The target is a transcription initiation protein, or possibly one domain of it, and the binder is a 119-residue nanobody. The site is a mostly helical surface with both charged and hydrophobic side chains. All structures and binding outcomes here were computed, not measured.

Target sequence: MAKFITIGYGDRAGYESTAEVVREAAHTHDARLREAGAVMGAAGDPVRVRNHDGAGTRTDEGPYMRSDLPVAGFALIEAADIGEATRLVSQTPCAVAQGVVEIWPLTAP

Starting nanobody: EVQLLESGGGLVQPGGSLRLSCAASGRTGLVLSMAWFRQAPGKERELVSEIFFEGYTLYADSVKGRFTISRDNSKNTLYLQMNSLKPEDTAVYYCNALVIDDDELYDYWGQGTLVTVSS

A model of the two together, with the target as the first chain:
């Protein structure tokens, strides 16, 4: 089994424009993933941190990467490969409700 | 209107194996998934494994590597192969189907089959 970090992008407009039954199925799917061991969390406000050369910490508020939709949440999931991870994620709220989910394989060094 | 009937439960020694079956019948809308849940005495019902319409599977951490979910679409039957059974697996096992019909989401449940793992 391999591990994957997912980043969900979505907003209230996309969520509210999605049919209720589709949203309900997606939330049920998320609950099933959590019961199977997925770790999930809603995204809070990010802080950027730099300490180049160890010479002193500098912080800035806000995300480093730009995206058209805000980050809504994160998950850590297990799957046999990226194909399986993609299919599990395709049923989640951000994927079905006018959003996007990025899947990042978590590889050992 | 889906009817689910489990079978295959029984008494088995630790390390043993059982195969559960769940026969599905009745008119159906879109079946999104089928699953096995279990409930031990005094505990809440918990997900064991789920198989999605596309054939991909999900397992609880406690059963990964020991249990295998599968289905036979020609017989409308869901299976759970349980190997290397432990006393902690003792529970009533329930079949579940998640269905969209007439733009509504339905959960259908069987009556359960008892699995007892003891020396």

Numbering runs sequentially along each chain, without an antibody scheme. The site took in a helical stretch from target Val21 to Ala36, another from Glu84 to Gln91, and Glu78 on a strand. In the starting model, target Arg32 formed salt bridges with binder Glu50 and Asp107, hydrogen-bonded to Asn96, and lay against Phe37, Leu47 and Leu58. Each variant was built on the best design so far, which I'll call the template, and compared with it.

The first variant combined L58K, Y59F and L105D. In CDR2, Leu58 had rested against target Arg32, Leu33 and Ala36, while Tyr59 grazed Ala36; in CDR3, Leu105 had covered target Glu24 and Ala25. With these mutations made, recognition was predicted to deteriorate, and no reliable binding position emerged. Putting lysine near an arginine and aspartate near a glutamate may have replaced hydrophobic contact with repulsion, though no single mutation could be blamed.

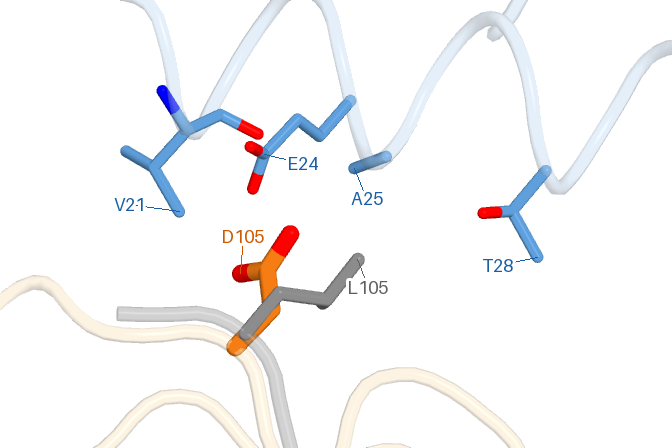
L105D, laid onto the template's pose near target Val21, Glu24, Ala25 and Thr28, with the old side chain gray, the new one orange and target residues blue. In every panel, a dashed line is a polar contact in that particular model; the description keeps to bonds found in a majority of the models.

L98F changed a CDR3 leucine that sat against target Thr28. The takeaway was that predicted binding got worse. The nanobody could not be placed with confidence, perhaps because a rigid aromatic ring needed more room than the helix allowed.

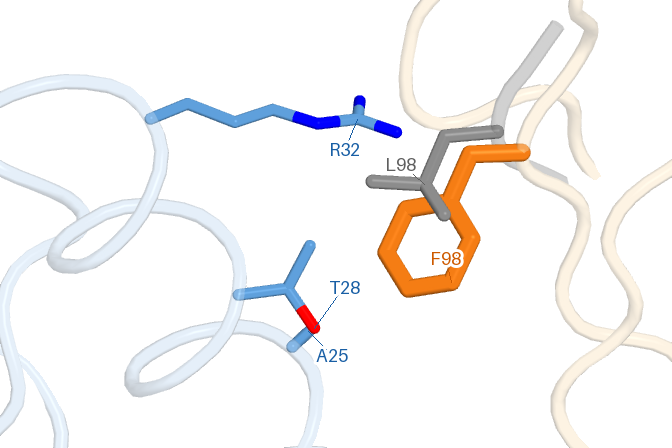
L98F beside target Ala25, Thr28 and Arg32.

Y56S removed a CDR2 ring that had leaned on target Arg87. In this variant, the modelled bond with the target was far stronger than in the template. Ser56 contacted target Leu88, and binder Glu54 took up contact with Arg87. The smaller side chain probably let the loop settle closer to that helix. This became the template.

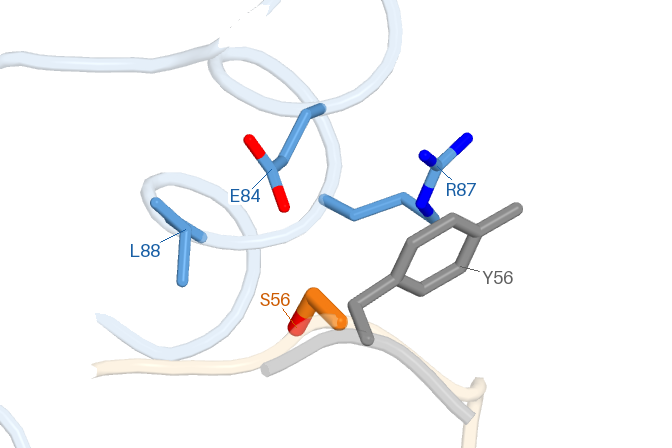
Y56S with target Glu84, Arg87 and Leu88.

L32I altered a CDR1 leucine that only brushed target Ala25. With the swap, predicted recognition deteriorated sharply. Isoleucine brushed Ala25 just as lightly, so the contacts did not explain the loss. Branching next to the backbone may have disturbed the loop's shape.

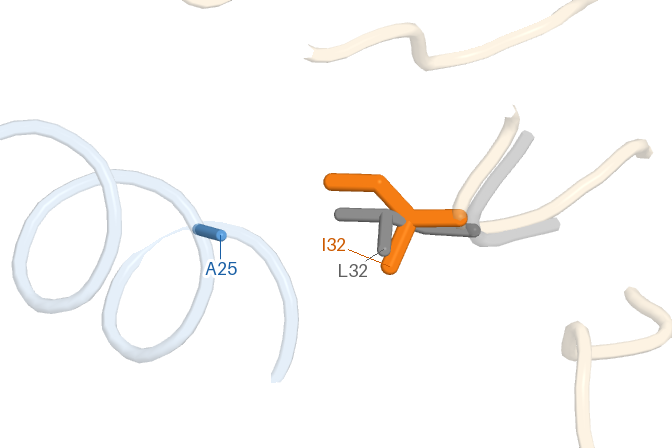
L32I near target Ala25.

E50D shortened the CDR2 glutamate that lay along target Arg32 and formed a salt bridge with it. Here, computed binding held about steady. Asp50 kept the salt bridge without the close packing, and binder Asp107 lost its own bridge to Arg32. Apparently an acid of either length could serve. The template stayed unchanged.

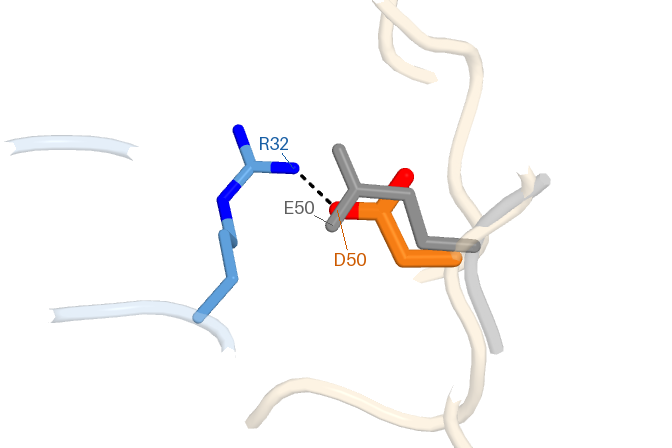
E50D and target Arg32.

A35E, E50Q and F52M came together. Binder Ala35 had been at the edge of contact with target Arg32, Glu50 had paired with that arginine, and Phe52 had rested on target His29 and Leu88. The predicted bond was far weaker than the template's. The new Glu35 formed a salt bridge with Arg32, but Gln50 only lay against it and binder Asp107 lost its bridge. Met52 kept only His29, while Ser56 traded its Leu88 contact for a hydrogen bond to target Arg87. Relocating the charge evidently did not make up for the rest, possibly because Leu88 was left less covered.

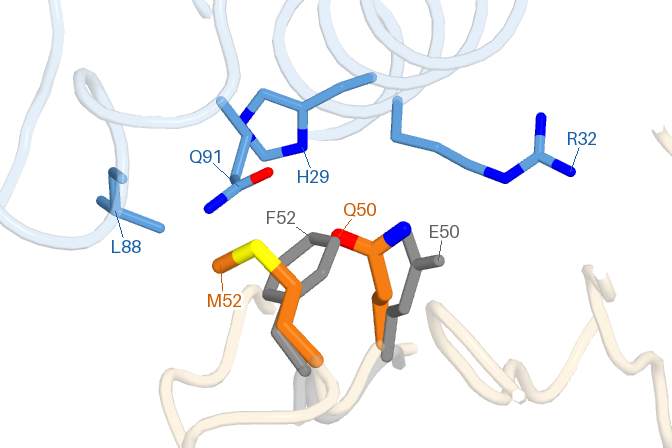
F52M and E50Q among target His29, Arg32, Leu88 and Gln91.

F52Y added a hydroxyl to the binder ring lying against target His29 and Leu88. With that addition, recognition was expected to deteriorate. Tyr52 kept both contacts and even hydrogen-bonded to His29. Burying a hydroxyl means stripping away its water, and the new bond may not have repaid that cost.

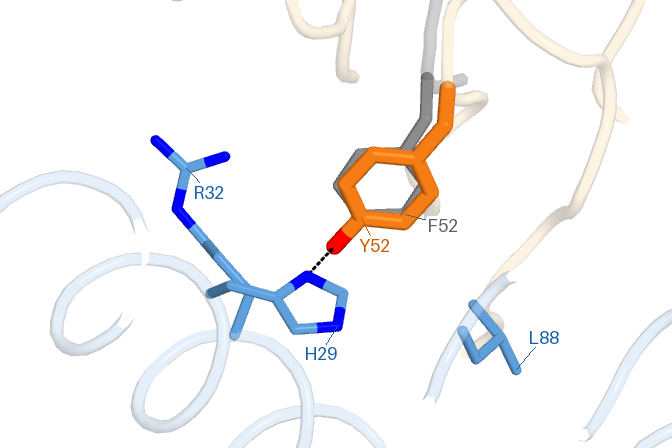
F52Y with target His29, Arg32 and Leu88.

L58I reshaped the CDR2 side chain that, in this template, touched target Arg32, Leu33, Ala36 and Leu88. The upshot was that predicted binding improved. Ile58 touched the same residues, so the contacts alone gave no reason. It may have fitted this largely hydrophobic patch more snugly, or steadied the local backbone. L58I was carried forward.

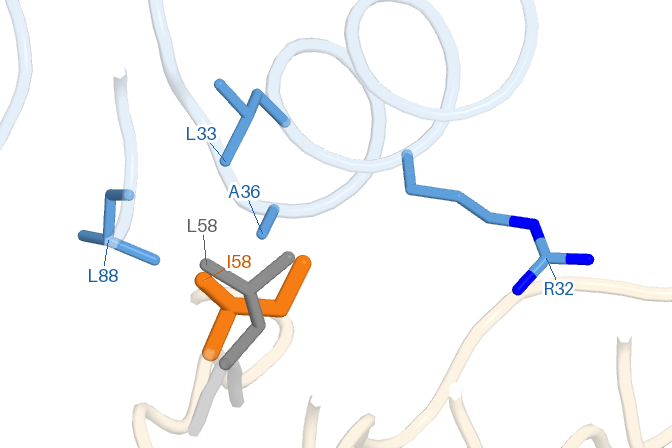
L58I against target Arg32, Leu33, Ala36 and Leu88.

L30I changed a CDR1 residue with no consistent contact with the target. The modelled bond was about as strong as in the template. Ile30 also stayed clear of the target, which likely left the swap little to affect. It was not kept.

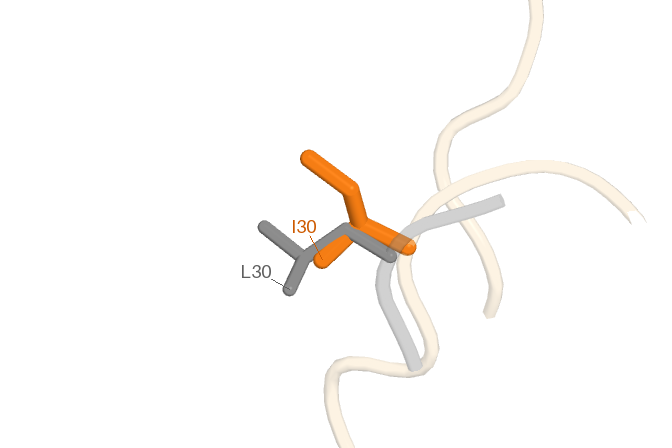
L30I, with no target residue close enough to draw.

T28A trimmed the binder's own Thr28, another CDR1 residue away from the interface. Predicted recognition continued essentially unaltered. Alanine made no lasting contact either, suggesting that the threonine hydroxyl contributed little. The template was retained.

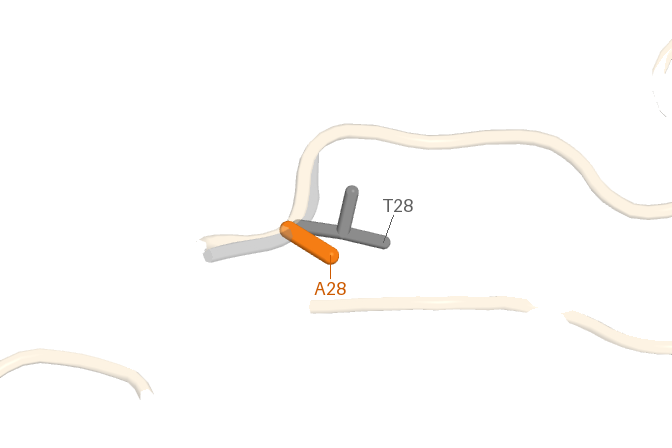
T28A on the binder, with no target residue near enough to show.

S33T added a methyl group to a CDR1 serine that skimmed target Arg32. The result was a large drop in predicted binding. Thr33 hydrogen-bonded to Arg32, binder Ser56 gained contact with target Arg87, and binder Asp61 came near the like-charged target Glu78. The extra bulk may have nudged the nanobody into a poorer fit despite the hydrogen bond.

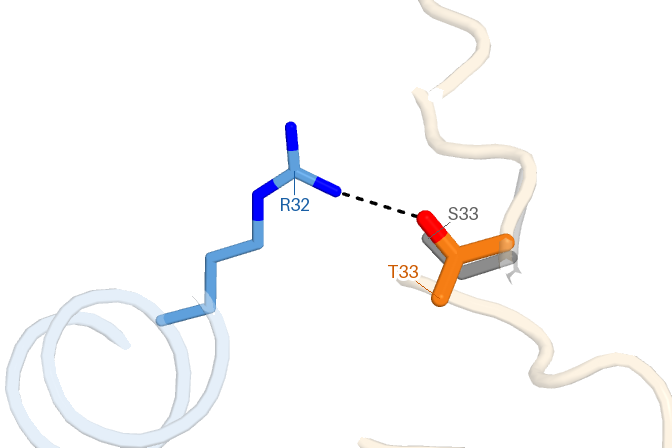
S33T beside target Arg32.

I100Y replaced the CDR3 isoleucine that sat on target Val21. In this variant, the computed bond was far weaker than in the template, and the complex had no dependable arrangement. Isoleucine and valine make a compact hydrophobic pair, and tyrosine was plausibly too long or too polar for the spot.

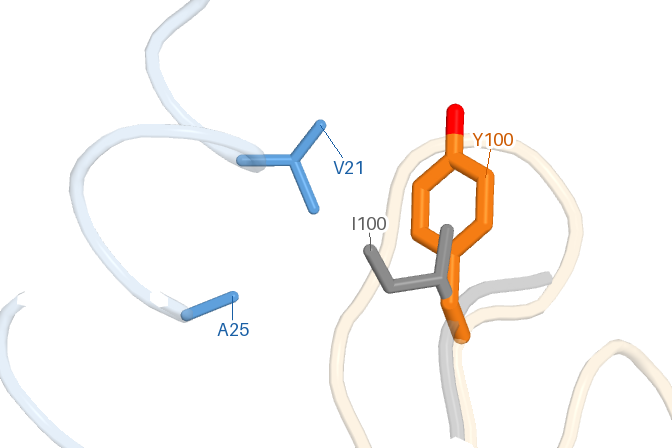
I100Y near target Val21 and Ala25.

S33W put tryptophan in place of the binder serine at the fringe of target Arg32. With it, recognition was predicted to deteriorate severely, and no convincing docked position was found. Since threonine had also fared badly, the simplest reading was that position 33 had little room for anything larger than serine.

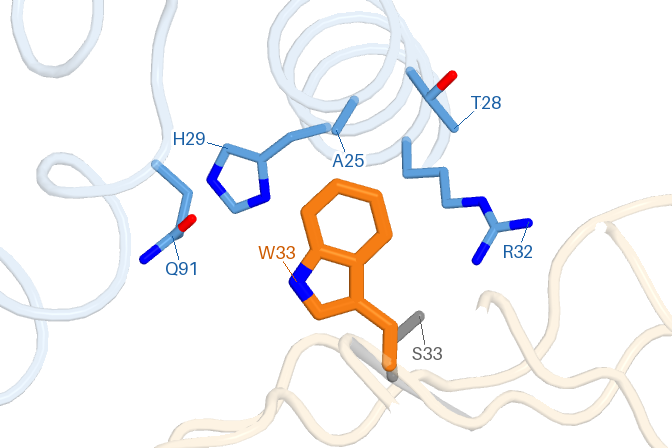
S33W with target Ala25, Thr28, His29, Arg32 and Gln91.

I58D, D103V and E104I were made together. Binder Ile58 had covered target Arg32, Leu33, Ala36 and Leu88, while the two CDR3 acids had only grazed target Val21. The takeaway was much poorer predicted binding, with the nanobody's placement left uncertain. Burying aspartate against leucines was a likely cost, even with an arginine nearby, but the CDR3 mutations could also have contributed.

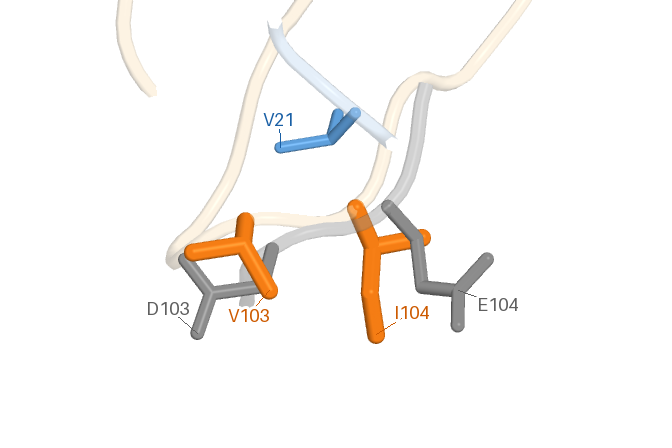
D103V and E104I, laid onto the template's pose near target Val21.

The next variant carried V31L, G55D and L98I. Binder Val31 and Gly55 had made no regular contact with the target, and Leu98 had rested against target Thr28. The modelled bond was stronger than in the template. Leu31 and Asp55 remained out of contact, Ile98 lightly touched target Thr28 and Arg32, and binder Thr57 gained a backbone hydrogen bond to target Glu84. A small adjustment of the loops may have allowed that bond, but the credit could not be divided. All three mutations entered the template.

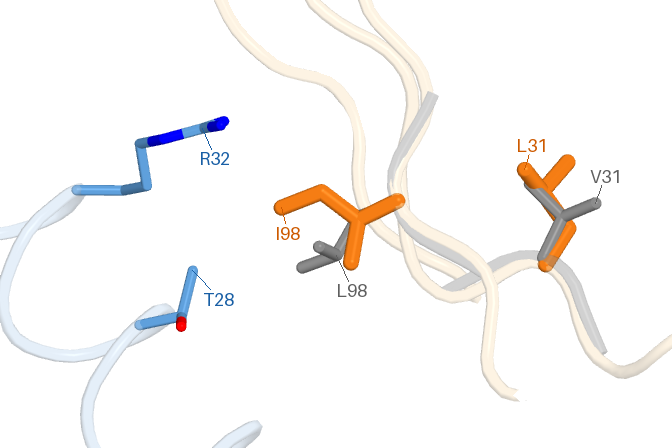
L98I and V31L, shown with target Thr28 and Arg32.

S56K lengthened the CDR2 serine that contacted target Leu88 and gave it a positive charge. With this mutation, predicted recognition fell steeply, and the binding position could not be pinned down. Lysine might have been repelled by target Arg87, but size offered an explanation that also covered tyrosine: both large residues did far worse here than serine.

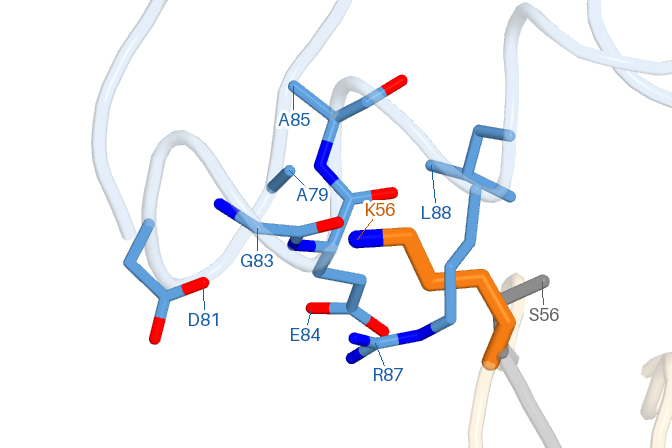
S56K, laid onto the template's pose near target residues including Glu84, Arg87 and Leu88.

L30I, L31V and I58L were then combined. Binder Leu30 and Leu31 had stood off the target, while Ile58 had contacted target Arg32, Leu33, Ala36 and Leu88. In short, computed binding deteriorated. The CDR1 positions stayed out of contact, and Leu58 touched the same patch. The loss agreed with the earlier preference for isoleucine at 58, although undoing V31L may have mattered too.

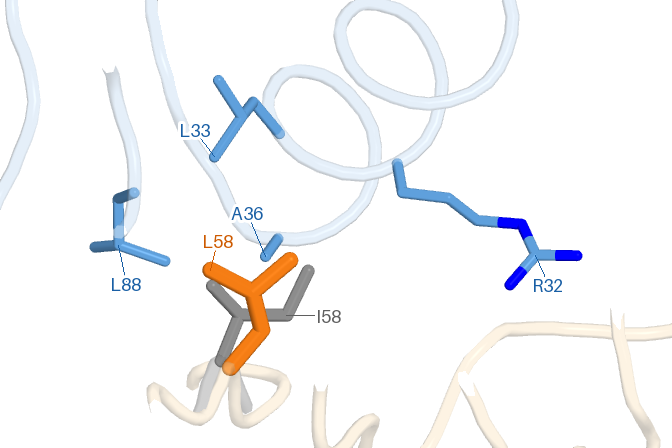
I58L against target Arg32, Leu33, Ala36 and Leu88.

E54S, I98L and D103G changed binder residues whose contacts in this template were all light: Glu54 with target Arg87, Ile98 with Thr28 and Arg32, and Asp103 with Val21. The predicted bond was far weaker than the template's. The nanobody shifted, leaving Ser54 just touching target Ala25, Leu98 near Glu84, Arg87 and Leu88, and Gly103 near Glu35 and Ala36. Binder Asn96 lost its hydrogen bond to Arg32. These peripheral residues may together have helped set the orientation, with glycine perhaps loosening CDR3.

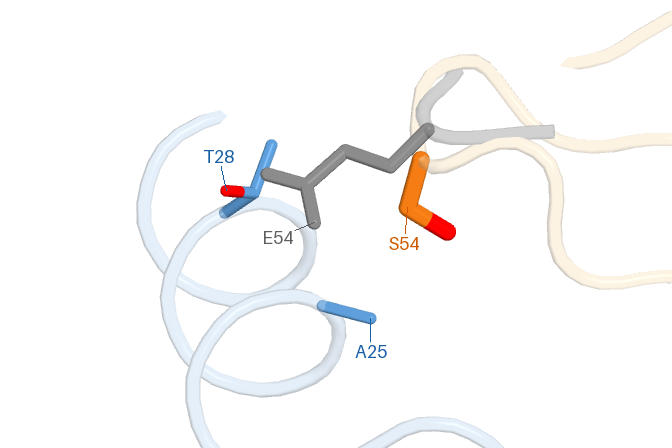
E54S near target Ala25 and Thr28, with the old binder laid onto the new pose.

D103N removed the charge from the CDR3 aspartate that brushed target Val21. Recognition was predicted to continue about as before. Asn103 made the same glancing contact, so the charge itself seemed dispensable. The template was not replaced.

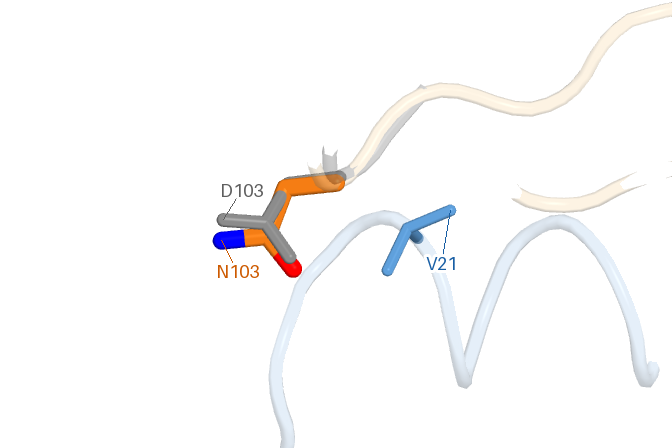
D103N near target Val21.

The best design overall carried V31L, G55D, Y56S, L58I and L98I. It was predicted to bind far better than the starting nanobody, and its interface was modelled with confidence.

Final nanobody: EVQLLESGGGLVQPGGSLRLSCAASGRTGLLLSMAWFRQAPGKERELVSEIFFEDSTIYADSVKGRFTISRDNSKNTLYLQMNSLKPEDTAVYYCNAIVIDDDELYDYWGQGTLVTVSS

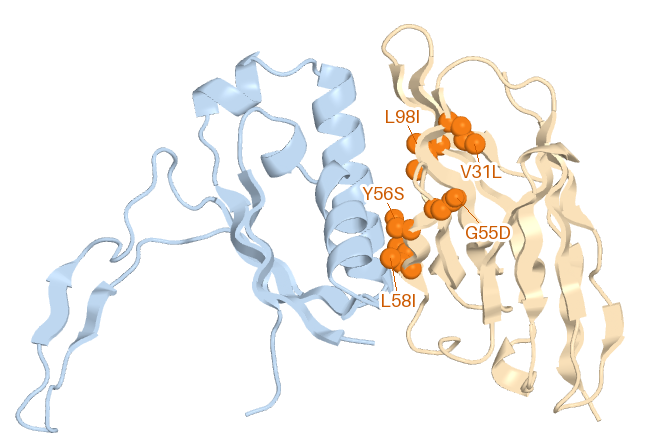
The whole final complex, with the target pale blue, the binder pale orange and side chains that differ from the start as orange spheres.

For this target, the predictions favored surrounding Arg32 with an acid at binder position 50, a hydrogen bond from Asn96, and hydrophobic contact from Phe37 and Ile58. In CDR2 they favored phenylalanine at 52 against target His29 and Leu88, a small serine at 56, and isoleucine at 58 over target Leu33, Ala36 and Leu88. CDR3 covered target Val21 with Ile100, and Glu24 and Ala25 with Leu105, while an aliphatic residue suited position 98. Backbone hydrogen bonds from binder Leu47 to target Glu35 and from Thr57 to Glu84 completed the modelled interface, along with a salt bridge from Lys64 to Glu78.

The predictions argued against larger residues at binder positions 33 and 56, aromatic replacements at 98 and 100, tyrosine at 52 and isoleucine at 32. Charges at 58 and 105 also looked unfavorable, though they were only tried alongside other mutations. Binder positions 28, 30 and 103 tolerated modest changes. Overall, the models seemed to reward compact, well-fitting side chains, and an added hydrogen bond or salt bridge was no guarantee of better predicted binding.